Shaping a minibinder for fission yeast cofilin

The binder covers a surface of Schizosaccharomyces pombe cofilin made of a helical stretch, the loop at the start of the chain and a short neighboring loop. The helix presents nonpolar side chains among lysines and serines. All structures here are computed, and every verdict on binding is a prediction from a modeled interface, not a measurement.

Target sequence: MSFSGVKVSPECLEAFQELKLGKSLRYVVFKMNDTKTEIVVEKKSTDKDFDTFLGDLPEKDCRYAIYDFEFNLGEGVRNKIIFISWSPDVAPIKSKMVYSSSKDTLRRAFTGIGTDIQATDFSEVAYETVLEKVTRK

Starting binder, 92 residues: GKQREYERFLREFLAALEADDRNIPELYAKVLEFLERQLSEEEVRRFEEYFYRKIAKVDDDDEAFIEFFRERMEAFFRALRNGEDLDEFFAQ

Modelled complex:
Amino acid sequence: MSFSGVKVSPECLEAFQELKLGKSLRYVVFKMNDTKTEIVVEKKSTDKDFDTFLGDLPEKDCRYAIYDFEFNLGEGVRNKIIFISWSPDVAPIKSKMVYSSSKDTLRRAFTGIGTDIQATDFSEVAYETVLEKVTRK
Amino acid sequence: GKQREYERFLREFLAALEADDRNIPELYAKVLEFLERQLSEEEVRRFEEYFYRKIAKVDDDDEAFIEFFRERMEAFFRALRNGEDLDEFFAQ
Repeated sequence: MSFSGVKVSPECLEAFQELKLGKSLRYVVFKMNDTKTEIVVEKKSTDKDFDTFLGDLPEKDCRYAIYDFEFNLGEGVRNKIIFISWSPDVAPIKSKMVYSSSKDTLRRAFTGIGTDIQATDFSEVAYETVLEKVTRK
Repeated sequence: GKQREYERFLREFLAALEADDRNIPELYAKVLEFLERQLSEEEVRRFEEYFYRKIAKVDDDDEAFIEFFRERMEAFFRALRNGEDLDEFFAQ
């Protein structure tokens, strides 16, 4: 339960379960509603192109995302669900505050997340950066 | 005592807010850490609910948000220092 007053819409957990169990979604992007009082689903996607996902992260505002990250280290294809908190330095301060203070409320609803990423620029969510974090012991 | 600690923290908070390298989310986290040492868990939760209720009405403009953040924190720490009724403060 969040003490910040920000609510998590039921569609967020539904989208997470769809990604985790349904095996068709590649990623989901979440955002605050206009009044920053509720976290909602902005986009669900089956597109496997990682650059398409990066294109859905705004340069000047915050988001959360989950991504079913597929990789192969030579022993077959593996998947890990990652949680991304996207908070670019140039985002409005109010946005950064609200997303930072609400992250745990959303994150606690998602069981089975293998890796958490906090990013302030695209270099921190570049494919190779994510791969390193997902495969780190 | 506690009044002296509230005054010291407020001075440090205001100085950090004016610094060239200020980080507002970090500064808020430091406020919560301080409050967790001074207040009950319920009082800290009520502070957060109060703060985010007020934040919803602030314009997205950074200068407006920084002024809101400064003004509301000053008001709160002065209320703590003066021993004011927190139930009344949070009801506003």

Each variant is built on the running best and compared with it. Target residues are marked as such or as cofilin's; all others belong to the binder.

1. How does Asp59→Gly fare against the starting design? It is predicted to fare better and becomes the running best. This loop position only grazes cofilin's Lys94, before and after. Nearby, Asp60 trades a salt bridge with that lysine for packing on cofilin's Pro92. Glycine may let the loop bend more comfortably.

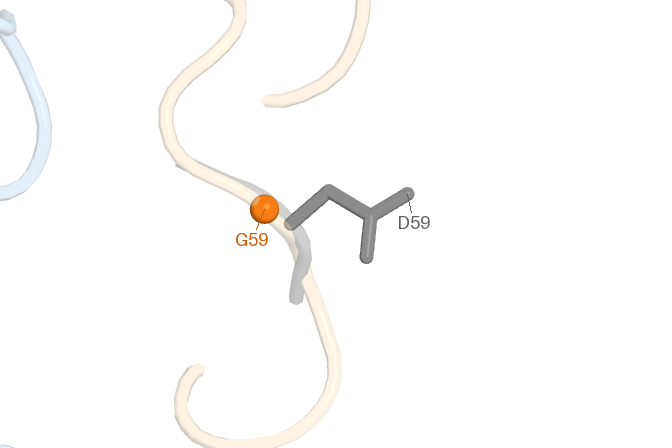
Asp59→Gly, with the old side chain gray and the new residue orange; target residues, blue in close-ups, are too distant to appear. Only one of the repeated predictions is pictured each time, with dashes for its possible hydrogen bonds; the discussion ignores those that don't recur across predictions.

2. How does Val44→Ile change binding? It erodes predicted binding, so valine stays. Neither side chain holds a steady target contact from this spot on helix 3, and the contacts gained elsewhere do not explain the decline.

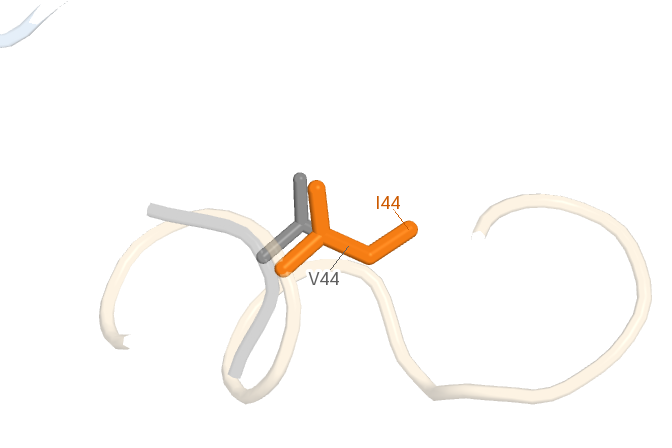
Val44→Ile, with no target residue close enough to draw.

3. Should Leu32→Met go into affinity maturation? It is optional, as predicted binding seems unaffected, and leucine stays. Neither residue consistently reaches cofilin from this helix 2 position.

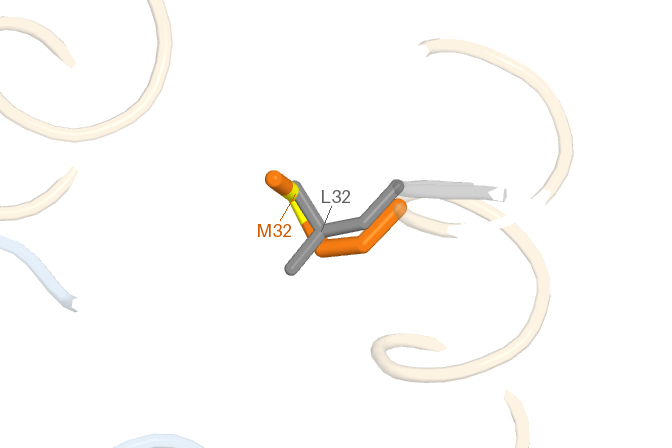
Leu32→Met, with no target residue within drawing range.

4. How does the variant with Glu48→Gln, Tyr52→Gln and Ile55→Val fare? It is predicted to fare about equally and is not kept. Along helix 3, Gln48 and Gln52 form backbone hydrogen bonds to cofilin's Phe3 and Gly5, while Val55 still rests on cofilin's Lys94. The new bonds may offset the loss of tyrosine's contacts with target Val6, Val98 and Ser101.

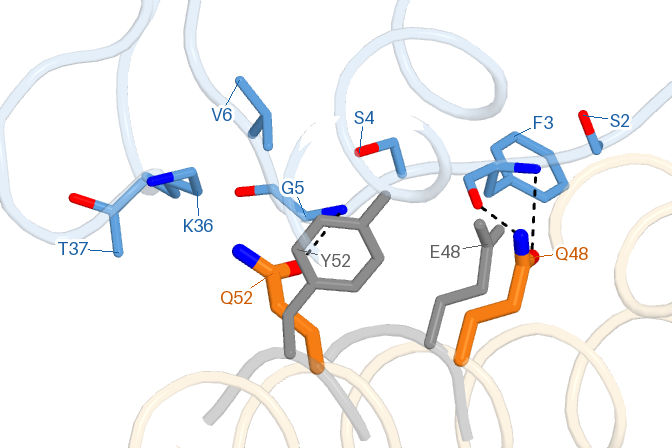
Tyr52→Gln and Glu48→Gln beside cofilin's Ser2 to Val6, Lys36 and Thr37.

5. What does Gly59→Tyr do to binding? It weakens predicted binding, and glycine remains. Tyrosine merely brushes cofilin's Lys94. Since glycine outperforms both aspartate and tyrosine, backbone freedom probably matters more than a side chain in this part of the loop.

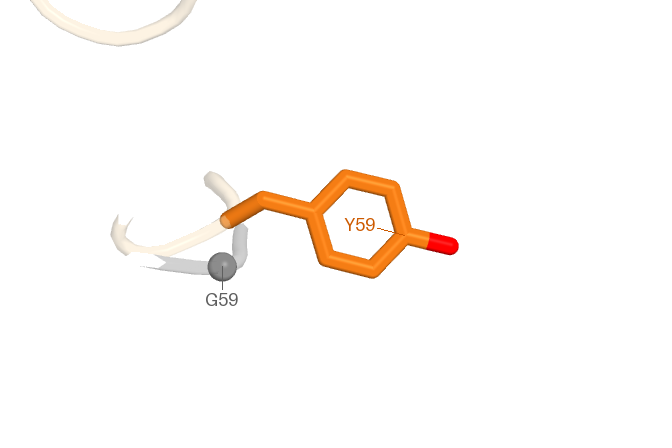
Gly59→Tyr, with no target residue near enough to show.

6. Should Pro25→Asp, Phe51→Leu and Tyr52→Trp go forward together? They are optional, with little predicted effect, and are left out. Trp52 spreads across cofilin's Ser4, Met97, Val98 and Ser101, but the smaller Leu51 nearly loses that methionine. On helix 2, Asp25 exchanges target Lys96 for Ser100. Gains and losses may cancel.

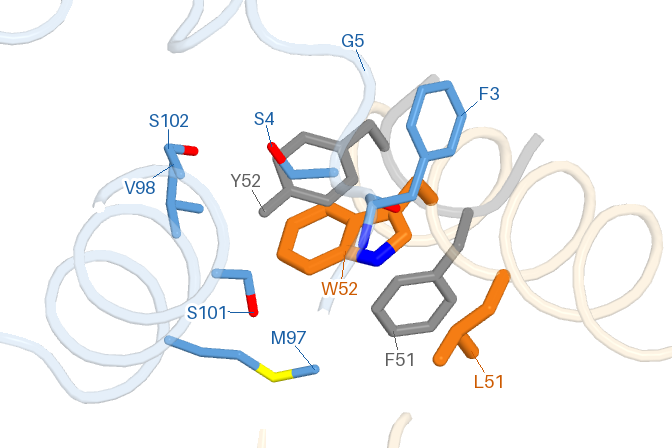
Tyr52→Trp and Phe51→Leu near cofilin's Phe3, Ser4, Met97, Val98 and Ser101.

7. How does Glu48→Ser compare with the running best? It is predicted to fare slightly better and is carried forward. Glutamate only lies against cofilin's Phe3; serine keeps that contact and hydrogen-bonds to the backbone of target Phe3 and Ser4. A short polar side chain seems to suit this exposed backbone.

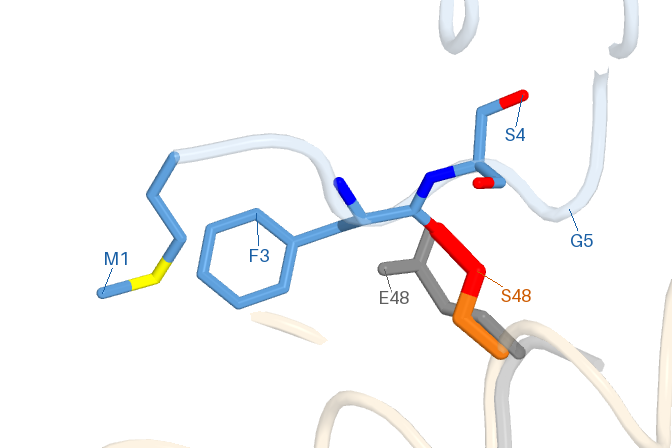
Glu48→Ser beside cofilin's Met1, Phe3, Ser4 and Gly5.

8. How do Leu32→Met, Ser48→Gln and Tyr52→Gln change binding? They leave predicted binding about as it is and are not adopted. Met32 loses leucine's contact with cofilin's Phe3. Both glutamines hydrogen-bond to the backbone of cofilin's N-terminal loop, perhaps compensating for the contacts given up.

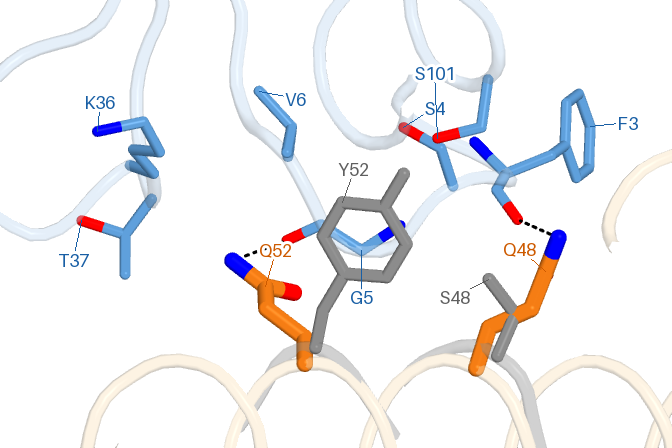
Tyr52→Gln and Ser48→Gln near cofilin's Phe3 to Val6, Lys36 and Ser101.

9. Should Ile55→Ala be taken forward? No, it is predicted to undermine binding. The backbone hydrogen bond to cofilin's Lys94 survives, but the packing against that residue disappears. Lysine has a long nonpolar stem, which alanine is probably too short to cover.

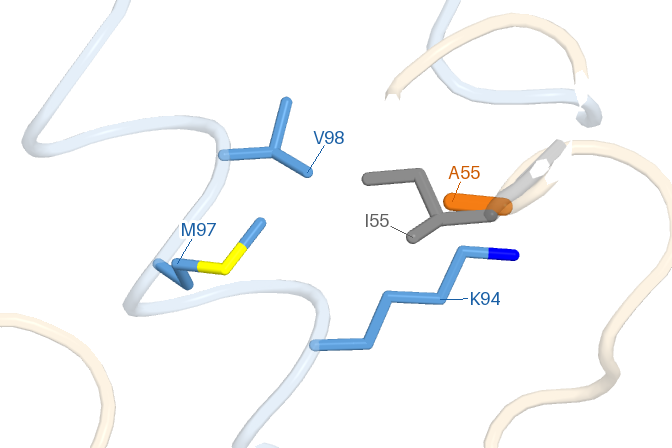
Ile55→Ala with cofilin's Lys94, Met97 and Val98.

10. How does Tyr52→Gln fare alone? It fares about equally in the prediction, so tyrosine stays. Glutamine gives up cofilin's Val6, Val98 and Ser101, but reaches target Phe3 and hydrogen-bonds to the backbone of target Lys36. An aromatic ring appears dispensable here.

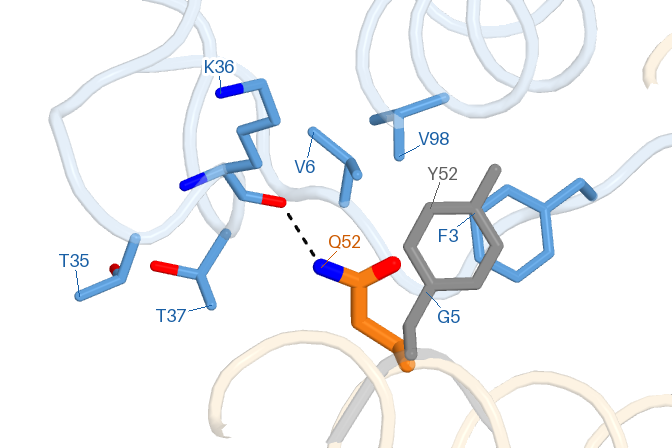
Tyr52→Gln among cofilin's Phe3, Gly5, Val6, Lys36 and Val98.

11. How does Phe65→Glu affect binding? It erodes predicted binding severely and is dropped. From helix 4, phenylalanine nestles against cofilin's Ile93, Lys94 and Met97; with glutamate, the binder cannot be placed reliably. Putting a charge in place of the ring on this largely nonpolar patch is the likely cause.

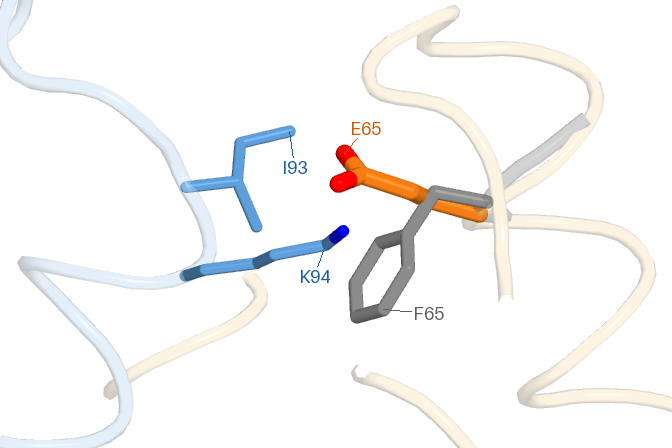
Phe65→Glu near cofilin's Ile93 and Lys94, with the old binder laid onto the new pose.

12. Does Asp60→Gln belong in affinity maturation? It is optional, since predicted binding hardly moves, and aspartate stays. Glutamine retains the loop's contact with cofilin's Pro92 but loses the salt bridge to target Lys36, suggesting that this charge pair is not essential.

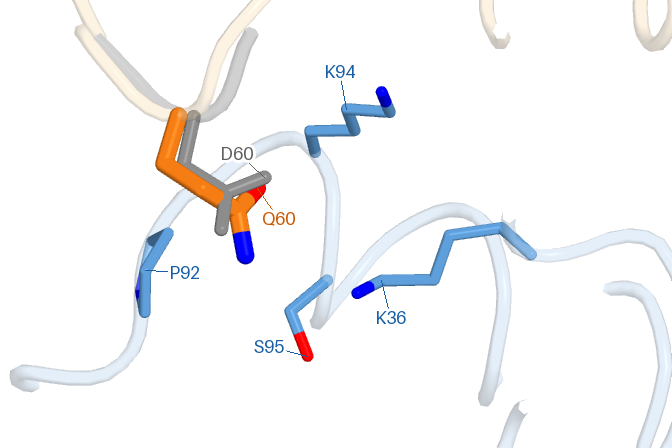
Asp60→Gln with cofilin's Lys36, Pro92, Lys94 and Ser95.

13. How does the Leu32→Trp variant fare? It is predicted to roughly match the running best and is set aside. Leucine touches only cofilin's Phe3, whereas tryptophan also reaches target Met1 and Ser2. Covering the chain's tip may be worth little, or may be offset as Phe69 loses cofilin's Met97.

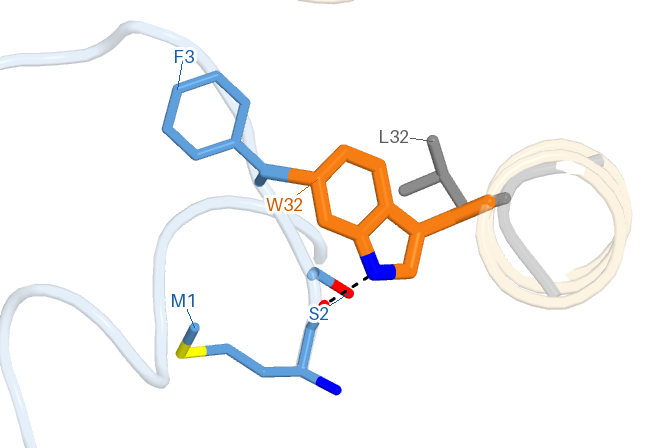
Leu32→Trp beside cofilin's Met1, Ser2 and Phe3.

14. What do Tyr28→Arg, Glu36→Met and Asp62→Val do to binding? They weaken predicted binding greatly and are discarded. Beforehand, Tyr28 on helix 2 lies against cofilin's Met97 and Ser101, Asp62 on helix 4 hydrogen-bonds to the backbone of target Ile93, and Glu36 skims cofilin's N-terminus. Afterward, no trustworthy pose emerges. Losing Tyr28 or Asp62 is a plausible cause, but no swap is tested alone.

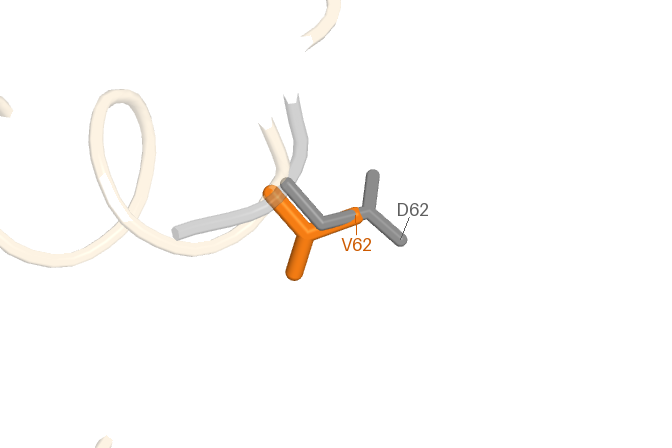
Asp62→Val, with the old binder laid onto the new pose and no target residue close enough to draw.

15. Should Ala29→Ile, Val44→Ile and Tyr52→Gln advance together? Yes, they slightly boost predicted binding, and all three are kept. On helix 2, Ile29 reaches cofilin's Ser101, where alanine had no steady contact. Ile44 loses valine's contact with target Phe3, and Gln52 hydrogen-bonds to the backbone of target Gly5. Ile29 may help, as the other swaps brought no gain singly in earlier designs, but its effect is not isolated.

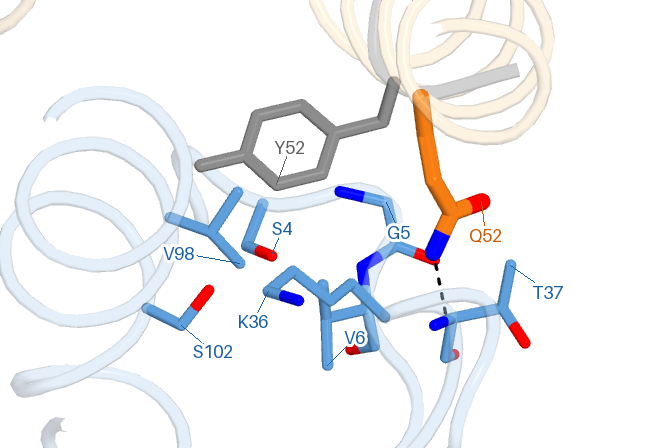
Tyr52→Gln near cofilin's Ser4, Gly5, Val6, Lys36 and Val98.

16. How does Gln52→Leu fare? It is predicted to fare slightly better and becomes the running best. Leucine gives up the hydrogen bond to cofilin's Gly5 but packs against both that glycine and target Val6. Ile55 and Asp60 also regain contacts with cofilin's Lys94. A compact nonpolar side chain may seat helix 3 a little better.

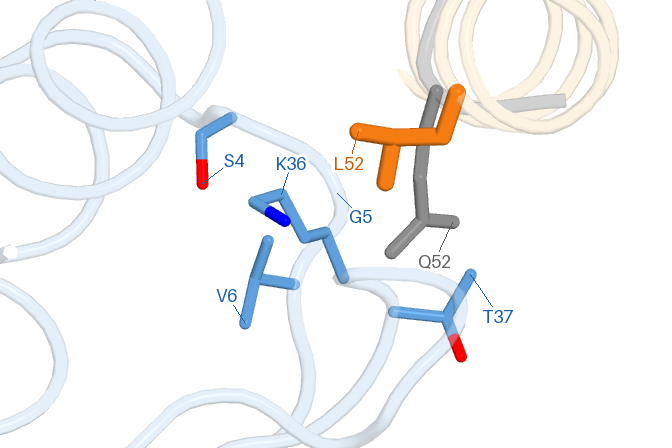
Gln52→Leu beside cofilin's Ser4, Gly5, Val6, Lys36 and Thr37.

17. How does Leu32→Thr change binding? It leaves predicted binding much the same, and leucine is retained. Both residues touch cofilin's Ser2. With methionine and tryptophan also neutral, this position seems tolerant of size and polarity.

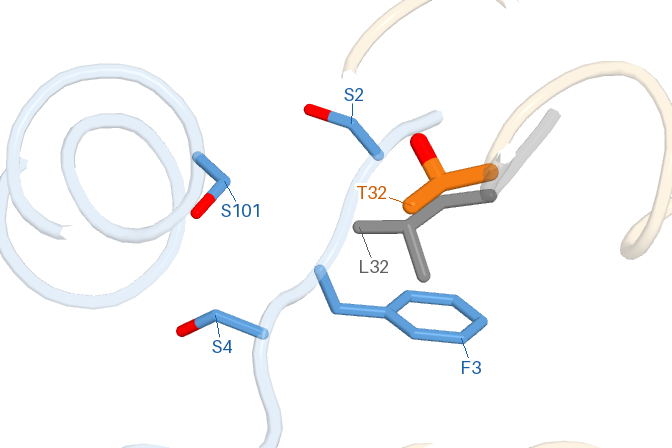
Leu32→Thr with cofilin's Ser2, Phe3, Ser4 and Ser101.

18. Should Leu52→Phe enter affinity maturation? No, it is expected to undermine binding. The ring keeps cofilin's Gly5 and Val6 and adds target Met97 and Val98, yet Ile29 loses target Ser100 and Asp60 loses its salt bridge to target Lys94. The binder may shift to accommodate it, though bulk alone is an incomplete explanation, since tyrosine earlier matched glutamine.

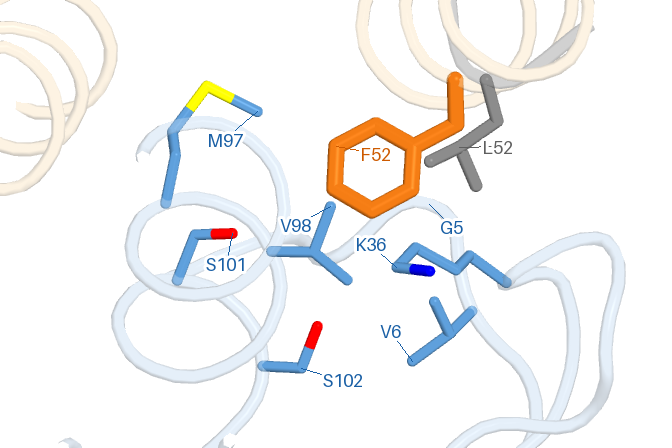
Leu52→Phe among cofilin's Gly5, Val6, Met97, Val98 and Ser101.

19. How does Ser48→Gln fare by itself? It is predicted to fare slightly worse, so serine stays. Glutamine extends the backbone hydrogen bonding from cofilin's Phe3 to its Ser4 and Gly5, but Val58 loses its bond to target Lys94, and Ile29 and Ile44 lose packing. The longer side chain may gain locally at the expense of the wider fit.

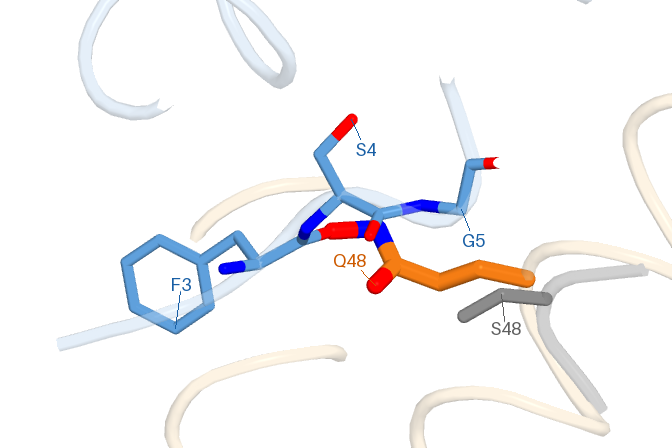
Ser48→Gln beside cofilin's Phe3, Ser4 and Gly5.

The overall best is variant 16, which is predicted to bind far better than the start and has a confidently modeled interface. Its net swaps are Ala29→Ile, Val44→Ile, Glu48→Ser, Tyr52→Leu and Asp59→Gly.

Final binder: GKQREYERFLREFLAALEADDRNIPELYIKVLEFLERQLSEEEIRRFSEYFLRKIAKVGDDDEAFIEFFRERMEAFFRALRNGEDLDEFFAQ

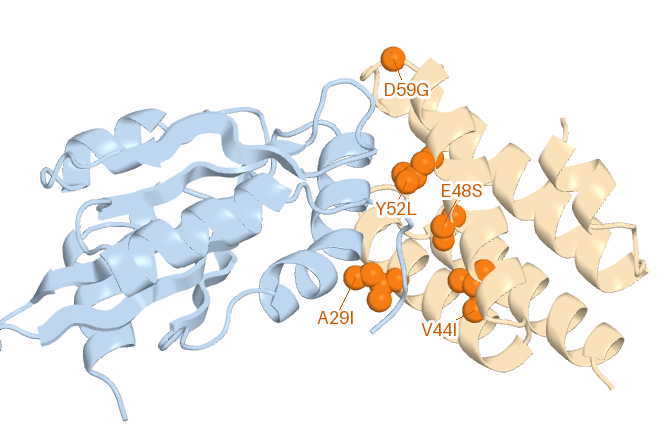
The final complex, with cofilin pale blue, the binder pale orange and side chains that differ from the start as orange spheres.

The predictions favor a nonpolar cover over cofilin's Ile93, Lys94 and Met97, with an aromatic Phe65 and a branched side chain larger than alanine at position 55. Ile24, Pro25, Tyr28, Phe51, Ile66 and Phe69 complete that cover, with Ile29 alongside and Asp62 bonding to the target backbone, although none of these is tested singly. Along cofilin's N-terminal loop, the predictions mildly prefer a small hydrogen-bonding serine at binder position 48 and a leucine at 52. In the binder's own loop they favor glycine at 59, while positions 32 and 60 tolerate the swaps tried.

They argue against glutamate at 65, alanine at 55, phenylalanine in place of Leu52, and the joint replacement of Tyr28, Glu36 and Asp62. They also caution against enlarging a side chain simply to add contacts, which can cost others elsewhere on the interface.